Interviewer: The target is alkylmercury lyase from the Terrabacteria group.

Target sequence: MRVDVLVFEGCPNGDASWELVRRVAQEECPLAELRLVDVPDAESAERLRFLGSPSVQVDGEDIEASRLGDESFSYSCRVYRTEEGTSGAVPESLVREALRRRVAQP

Starting minibinder: SNLENIREEYFIYGGRLAPLYIDENGKVRVDEDDEEGKEIFREAMRLLRKQGKSKEEIREIFRSQLEDQFDELYEEVQ

Backbone model:
């Protein structure tokens, strides 16, 4: 299993999201590869199937189920919806649920 | 380079992180001087072997993390 955190340079939520995903992956994944991936331009965003900064992918699939089949790859900022509103950082519950589901269904 | 936008990379086993890096030939490696990181891989291989996996099955599991180092680390598993 591979967990990728994808960010562009200067993303204000990049470091916080990386630290969060690293911690949650340590807690939830018995055995995995974990990567922090820089997305340098729009061509790279297309190639990496990047839905905006920050993104998290498990084995190349974005963790946000509502974006399944979304191919609007873009070199842009991303927001996540939480119970408290919108956030530019990846929500902890989204990461944890996605990793648990993947570990239970290898 | 196309796939080499990786800023940081880790192997996770048993709640521990082994840092990985990409060498001058584009190969993913654990640092030869990082005995703790190498031991994390050996412990993972030992568990998989105890579970009945063959050497080649274990090689496939680590193909993206241990391109050139698999045989060395595997032969060190007690």
């Amino acid at each position: 299993m591979r967990v990728d955190v994808l960010v562009f340079e200067g993303c204000p939520n990049g470091d916080a999201s990386w630290e969060l995903v690293r911690r949650v992956a340590q807690e939830e994944c018995p055995l995995a590869e974990l990567r922090l991936v820089d997305v340098p331009d729009a061509e790279s965003a297309e190639r990496l199937r990047f839905l905006g900064s920050p993104s998290v992918q498990v084995d190349g699939e974005d963790i946000e189920a509502s974006r399944l089949g979304d191919e609007s790859f873009s070199y842009s900022c991303r927001v996540y919806r939480t119970e408290e509103g919108t956030s530019g950082a990846v929500p902890e519950s989204l990461v944890r649920e996605a990793l648990r589901r993947r570990v239970a269904q290898p | 380079s196309n796939l080499e936008n990786i800023r940081e990379e880790y192997f996770i086993y048993g709640g521990r992180l082994a840092p990985l890096y990409i060498d001058e030939n584009g190969k993913v490696r654990v640092d030869e001087d990082d005995e703790e990181g190498k031991e994390i891989f050996r412990e993972a291989m030992r568990l998989l072997r105890k579970q009945g996996k063959s050497k080649e099955e274990i090689r496939e599991i680590f193909r993206s993390q241990l391109e050139d180092q698999f045989d060395e680390l595997y032969e060190e598993v007690q």

Designer: Every structure and binding outcome here is a computed prediction rather than a measurement.

Interviewer: The first trial is E8L+L17Q. Is its predicted effect on affinity positive, negative or null?

Designer: Strongly negative, with no reliable binding pose. In the parent, our best design so far, binder strand residue Glu8 hydrogen-bonds to target Trp18 and forms a salt bridge with Arg22, which leucine cannot do. Binder Leu17 rests against target Arg22 and Gln26, where glutamine would be more polar. Either change could be responsible.

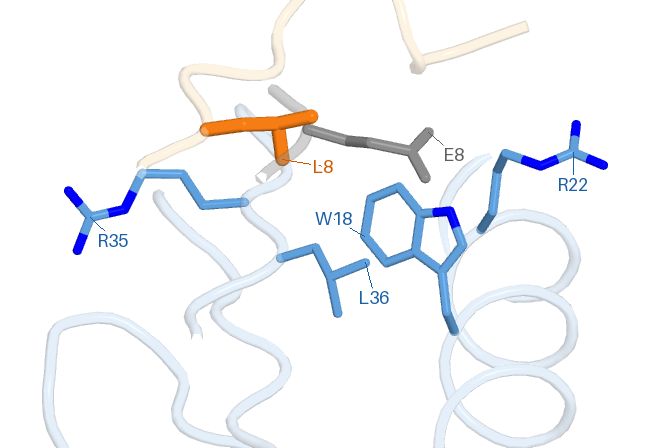
E8L beside target Trp18, Arg22, Arg35 and Leu36, with the old side chain gray, the new one orange and target residues blue. Throughout, dashed lines are the polar contacts of just the one model drawn; the text follows the consensus of the predictions, so the two can differ.

Interviewer: Does E9P+F62D make the design a weaker binder?

Designer: Yes, far weaker by prediction, and its placement is uncertain. Binder Glu9 lies against target Glu33 and Arg35. Proline removes a clash of like charges with Glu33, but lacks the backbone NH that strands pair through. Binder helix residue Phe62 only grazes target Leu31, so aspartate there might mainly disturb the binder's fold.

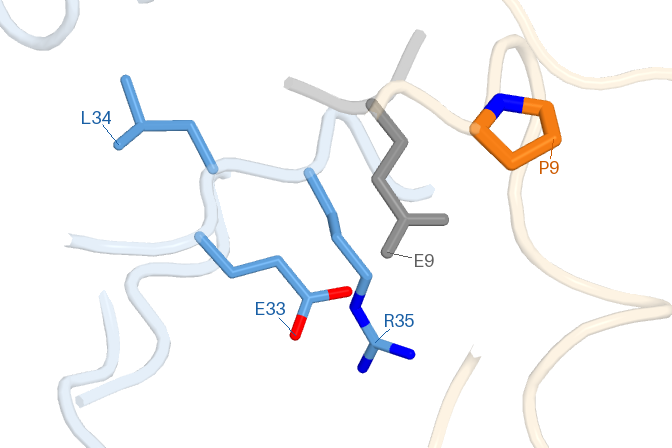
E9P with target Glu33, Leu34 and Arg35.

Interviewer: Does R7A+L48A improve complementarity at the interface?

Designer: No, predicted binding worsens sharply, and no convincing complex forms. Binder Arg7 lies along target Leu36 and makes a salt bridge with Asp38, which alanine cannot replace. Binder helix residue Leu48, at the fringe of target Leu31, also loses hydrophobic bulk.

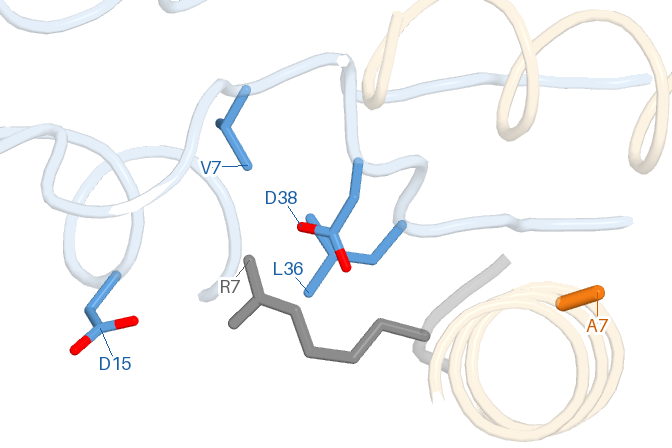
R7A overlaid on the parent's pose, with target Val7, Asp15, Leu36 and Asp38.

Interviewer: What is the expected effect of I6R+E8R on affinity?

Designer: Very negative, without a dependable pose. Binder loop residue Ile6 leans on target Arg35, and binder Glu8 pairs with target Arg22. Both mutations would put arginine beside arginine, so repulsion is a plausible cause.

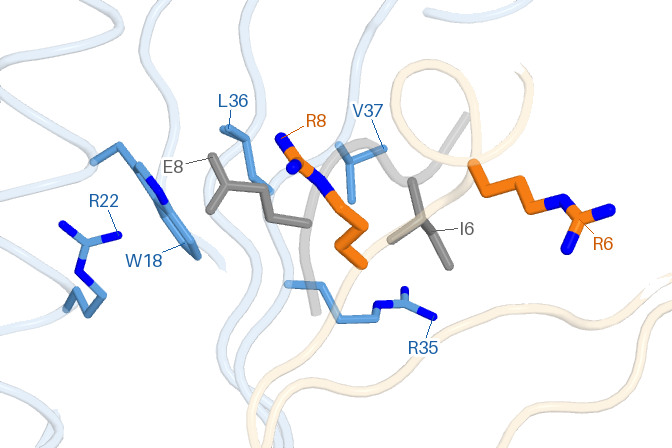
I6R+E8R overlaid on the parent's pose, with target Trp18, Arg22, Arg35, Leu36 and Val37.

Interviewer: Does L17P+Q65L weaken binding?

Designer: Yes, greatly, in the prediction, which finds no trustworthy pose. Proline could distort the binder's second strand, where Leu17 meets the target helix at Arg22 and Gln26. Binder helix residue Gln65 lies against target Glu33, and leucine's effect there cannot be separated out.

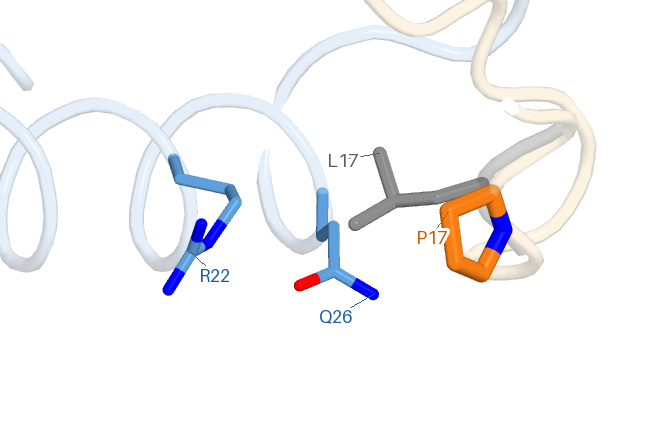
L17P overlaid on the parent's pose, with target Arg22 and Gln26.

Interviewer: Does L17V+Q51M give a better fit?

Designer: No, modelled binding is much worse, again without a credible pose. Binder Gln51 has no consistent target contact, so suspicion falls on position 17. Valine is hydrophobic like leucine, but may be too short to cover target Arg22 and Gln26.

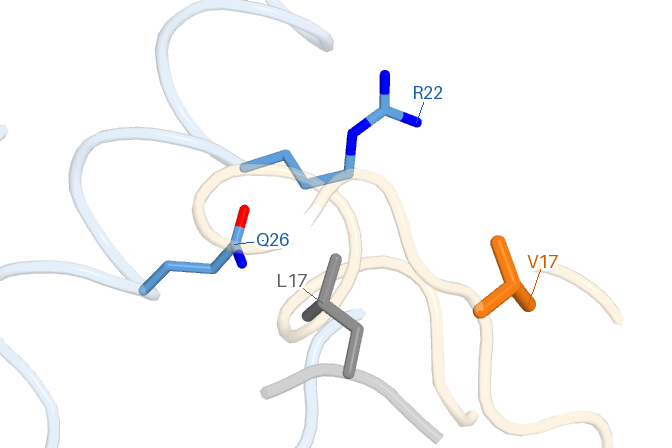
L17V overlaid on the parent's pose, with target Arg22 and Gln26.

Interviewer: Which way does A44G+F62M move predicted affinity?

Designer: Far down, and the docking becomes unreliable. Binder Ala44 and Phe62 only brush target Leu31, so their contacts don't explain it. Glycine tends to destabilize helices, and losing an aromatic ring might loosen the binder's core.

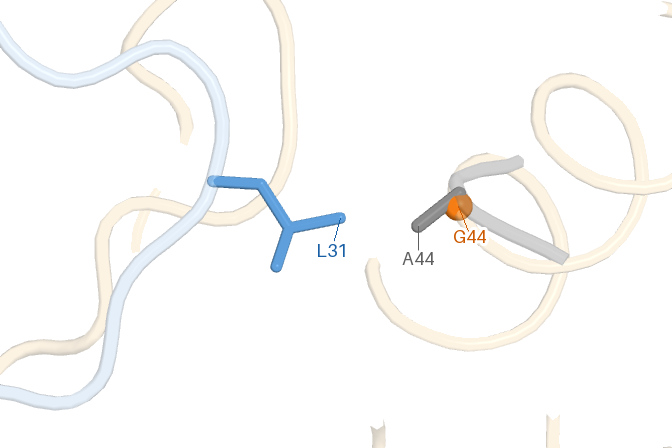
A44G overlaid on the parent's pose, with target Leu31.

Interviewer: Does E8T+E9P make a weaker binder?

Designer: Yes, much weaker in the model. Binder Thr8 still touches target Trp18 and pairs with the Leu36 backbone, but the Trp18 hydrogen bond and Arg22 salt bridge are gone. Binder Pro9 loses the packing on target Glu33 and Arg35. New contacts elsewhere, including a hydrogen bond from binder Tyr10 to target Arg22, apparently don't compensate.

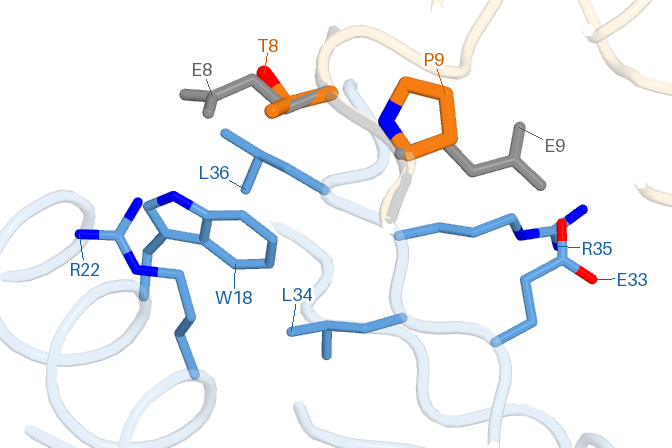
E8T+E9P with target Trp18, Arg22, Glu33, Leu34, Arg35 and Leu36.

Interviewer: Does E8F+I12F improve complementarity?

Designer: No, computed binding falls steeply, leaving no reliable pose. Binder Ile12 nestles among target Ala25, Ala32 and Leu34, a hydrophobic patch that may be too tight for a ring. Phenylalanine at binder position 8 also gives up glutamate's polar bonds.

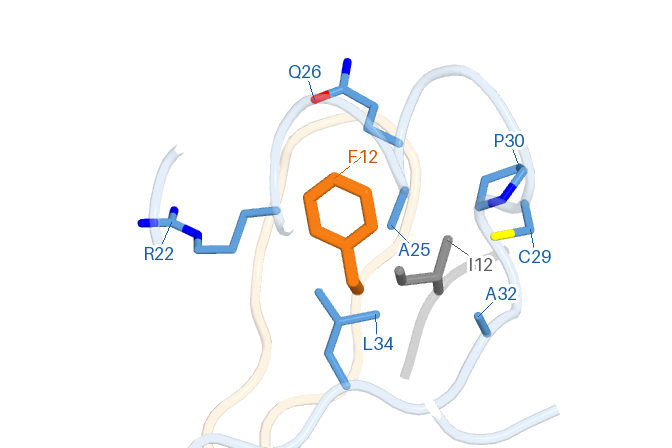
I12F with target Arg22, Ala25, Gln26, Cys29, Pro30, Ala32 and Leu34.

Interviewer: Is R7V+I12L positive, negative or null for affinity?

Designer: Strongly negative by prediction, with the pose in doubt. Binder Val7 cannot form arginine's salt bridge to target Asp38. At binder position 12, leucine matches isoleucine's size but branches differently, which may suit the strand and the patch around target Leu34 less well.

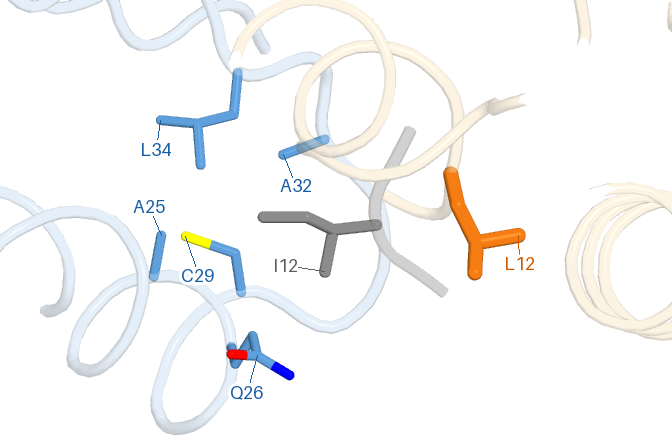
I12L overlaid on the parent's pose, with target Ala25, Gln26, Cys29, Ala32 and Leu34.

Interviewer: Does E9Y+G14Q weaken the binder?

Designer: No, it is predicted to bind more strongly, and this becomes the parent. Binder Tyr9 keeps the packing on target Glu33 and Arg35, and replaces a like-charge pairing with a hydrogen bond to Glu33. Binder loop residue Gln14 retains glycine's backbone bond to target Pro30, and binder Tyr10 gains contact with target Leu34. Tyrosine offers the clearer explanation, though neither mutation appears alone.

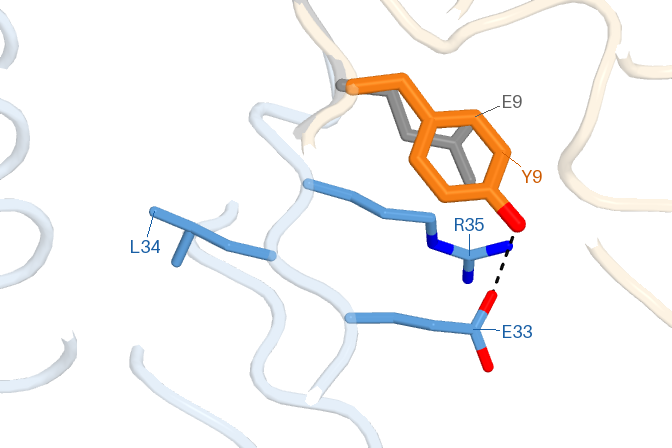
E9Y with target Glu33, Leu34 and Arg35.

Interviewer: Does N5I+Q65N improve the fit to the target?

Designer: No, predicted binding worsens. Binder loop residue Ile5 keeps asparagine's backbone bond to target Asp38 and rests on Pro40. Binder Asn65 stays against target Glu33 and adds a hydrogen bond to it. These contacts don't account for the decline.

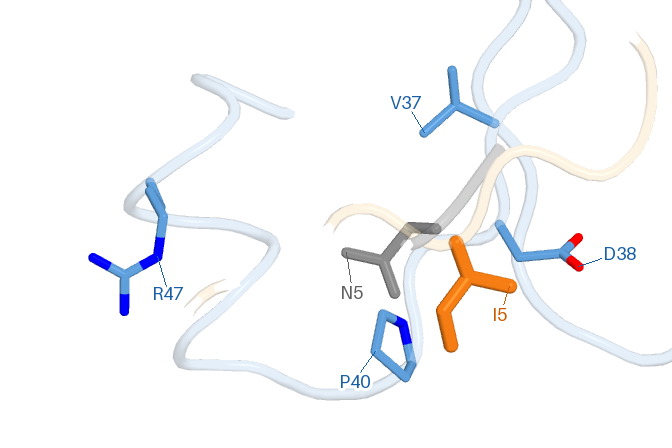
N5I with target Val37, Asp38, Pro40 and Arg47.

Interviewer: What does Q14S+I61Y do to predicted affinity?

Designer: It lowers it greatly. Binder Ser14 loses the backbone bond to target Pro30, while binder helix residue Tyr61 reaches target Leu31, where isoleucine had no steady contact. Glycine made that backbone bond too, so the trouble may be a shifted loop, perhaps displaced by the bulky tyrosine.

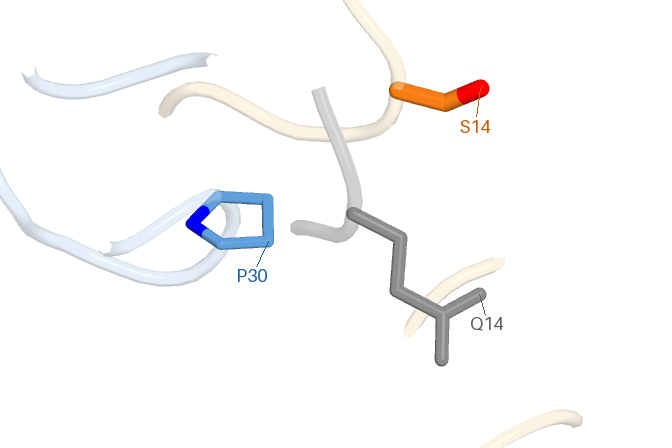
Q14S with target Pro30.

Interviewer: Does S1A+Y13F make binding weaker?

Designer: No, predicted binding is about the same, and the parent stays. Binder Ser1 has no steady contact, and alanine only skims target Arg2 and Arg35. Binder Tyr13 grazes target Pro30, and phenylalanine grazes both Pro30 and Leu31. Neither hydroxyl seems to matter much.

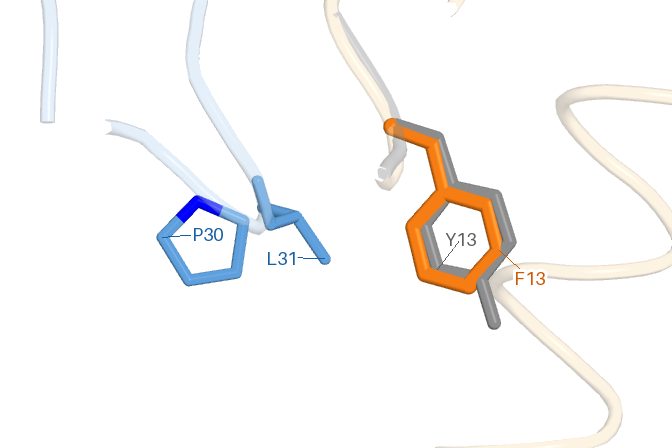
Y13F with target Pro30 and Leu31.

Interviewer: Does L3D+F11V improve complementarity?

Designer: No, binding is expected to be far worse. Binder Phe11 covers target Leu31, which the smaller valine hardly reaches, and binder Asp3 loses leucine's faint contact with target Arg35. Binder Ile12 gains target Gln26, but binder Tyr10 slips off target Leu34. The lost hydrophobic cover is a likely cause.

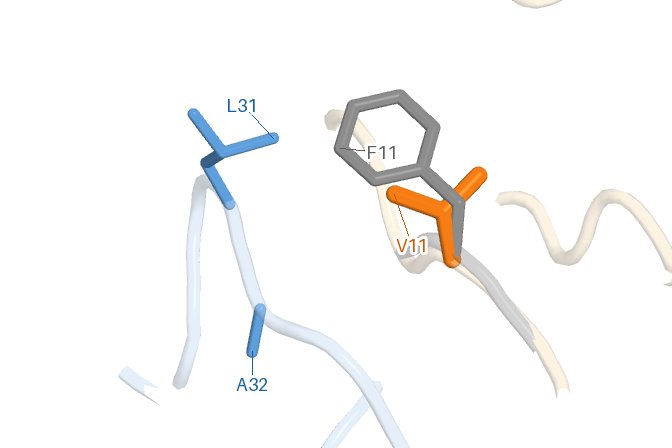
F11V with target Leu31 and Ala32.

Interviewer: Is the effect of Y9T+Q65Y positive, negative or null?

Designer: Strongly negative for modelled affinity. Binder Thr9 hydrogen-bonds to target Glu33 and the Leu34 backbone, but lacks tyrosine's packing on Glu33 and Arg35. Binder Tyr10 also loses target Leu34. Binder Tyr65 meets target Glu33 as glutamine does, though its bulk could contribute. Hydrogen bonding alone seems insufficient at position 9.

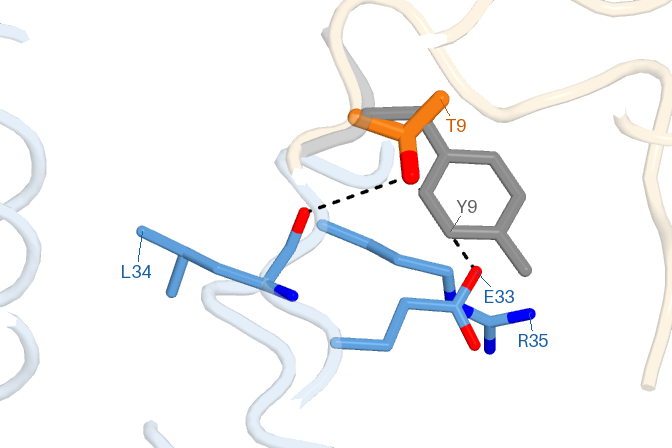
Y9T with target Glu33, Leu34 and Arg35.

Interviewer: Does I12V+L48E make it a weaker binder?

Designer: Yes, weaker by prediction. Binder Val12 keeps target Ala32 and Leu34 but, a carbon shorter, loses Ala25. Binder Glu48 gives up leucine's light touch on target Leu31. Nearby contacts rearrange, with binder Tyr10 trading target Leu34 for Arg22. Poorer hydrophobic packing at either site could explain it.

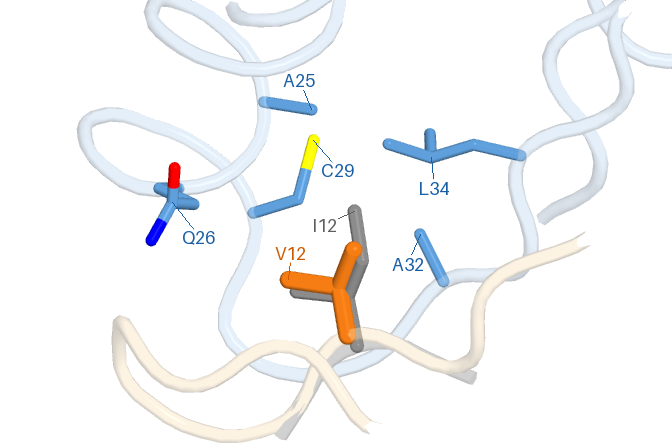
I12V with target Ala25, Gln26, Cys29, Ala32 and Leu34.

Interviewer: Does L17H+S64Y make the surfaces more complementary?

Designer: No, computed binding is much worse. Binder His17 hydrogen-bonds to target Gln26 but loses leucine's packing on Arg22. Binder helix residue Ser64 hydrogen-bonds to target Glu33, whereas tyrosine finds no stable contact. Those losses seem to outweigh binder Tyr10's new contacts with target Arg22.

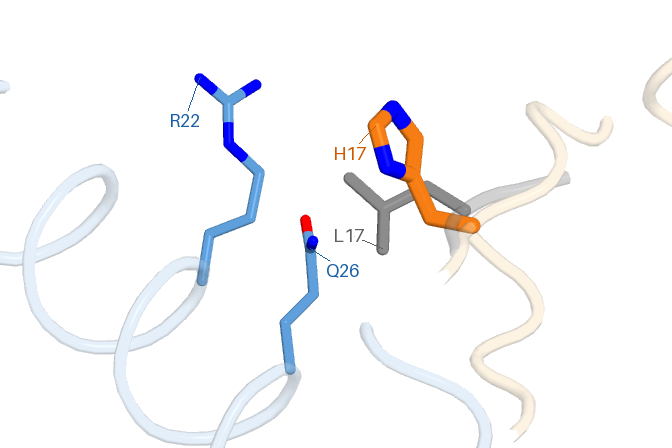
L17H with target Arg22 and Gln26.

Interviewer: How does Y13F+Q65M affect predicted affinity?

Designer: Positively, and it becomes the parent. Binder Phe13 brushes target Leu31 as well as Pro30, binder Met65 takes over glutamine's packing on target Glu33, and binder Leu48 now settles against target Leu31. Y13F made little difference alongside S1A, which points toward methionine without proving it. Its flexible, unbranched chain may let the binder's helices sit more snugly.

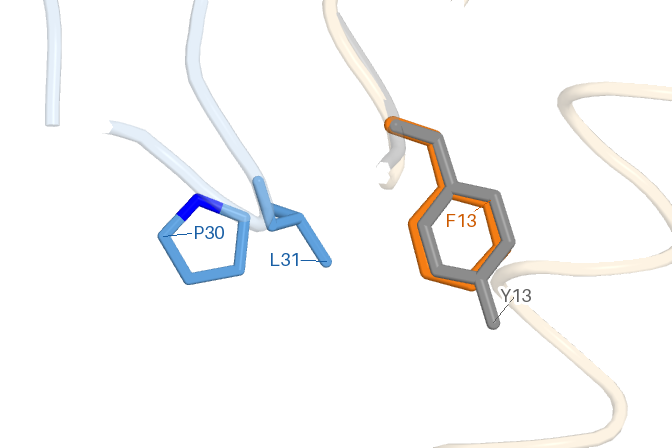
Y13F with target Pro30 and Leu31.

Interviewer: Which design is best overall?

Designer: That one, carrying E9Y+Y13F+G14Q+Q65M. It has a confidently modelled interface and is predicted to bind far better than the start.

Final sequence: SNLENIREYYFIFQGRLAPLYIDENGKVRVDEDDEEGKEIFREAMRLLRKQGKSKEEIREIFRSMLEDQFDELYEEVQ

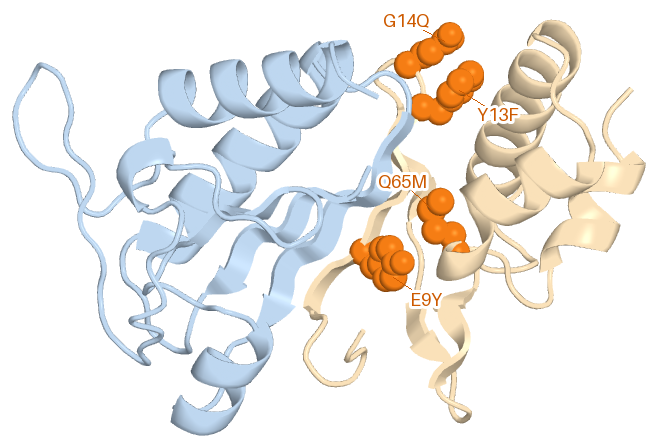
The whole final complex, with the target pale blue, the binder pale orange and side chains that differ from the start as orange spheres.

Interviewer: What does this target want from a binder?

Designer: The predictions favor a strand paired along the target's edge, with backbone bonds from binder positions 5, 7, 8, 10, 12 and 14 to target Asp38, Leu36, Leu34, Ala32 and Pro30. Because the mutations come in pairs, individual side-chain preferences remain inferences.

On that strand, they favor arginine at 7 for target Asp38, and glutamate at 8 for Trp18, although its salt bridge to Arg22 is absent from the final model. Position 9 suits tyrosine, which both covers Glu33 and Arg35 and donates a hydrogen bond. Aromatic rings at 10 and 11 cover target Trp18, Leu34 and Leu31, and isoleucine at 12 fits against Ala25 and Leu34.

Around it, they favor binder Leu17 against target Arg22 and Gln26, binder Leu48 against target Leu31, and binder Ser64 and Met65 beside target Glu33. They argue against proline in the strands, like charges facing each other, resizing Ile12, shrinking hydrophobic side chains, and trading close packing for an extra hydrogen bond.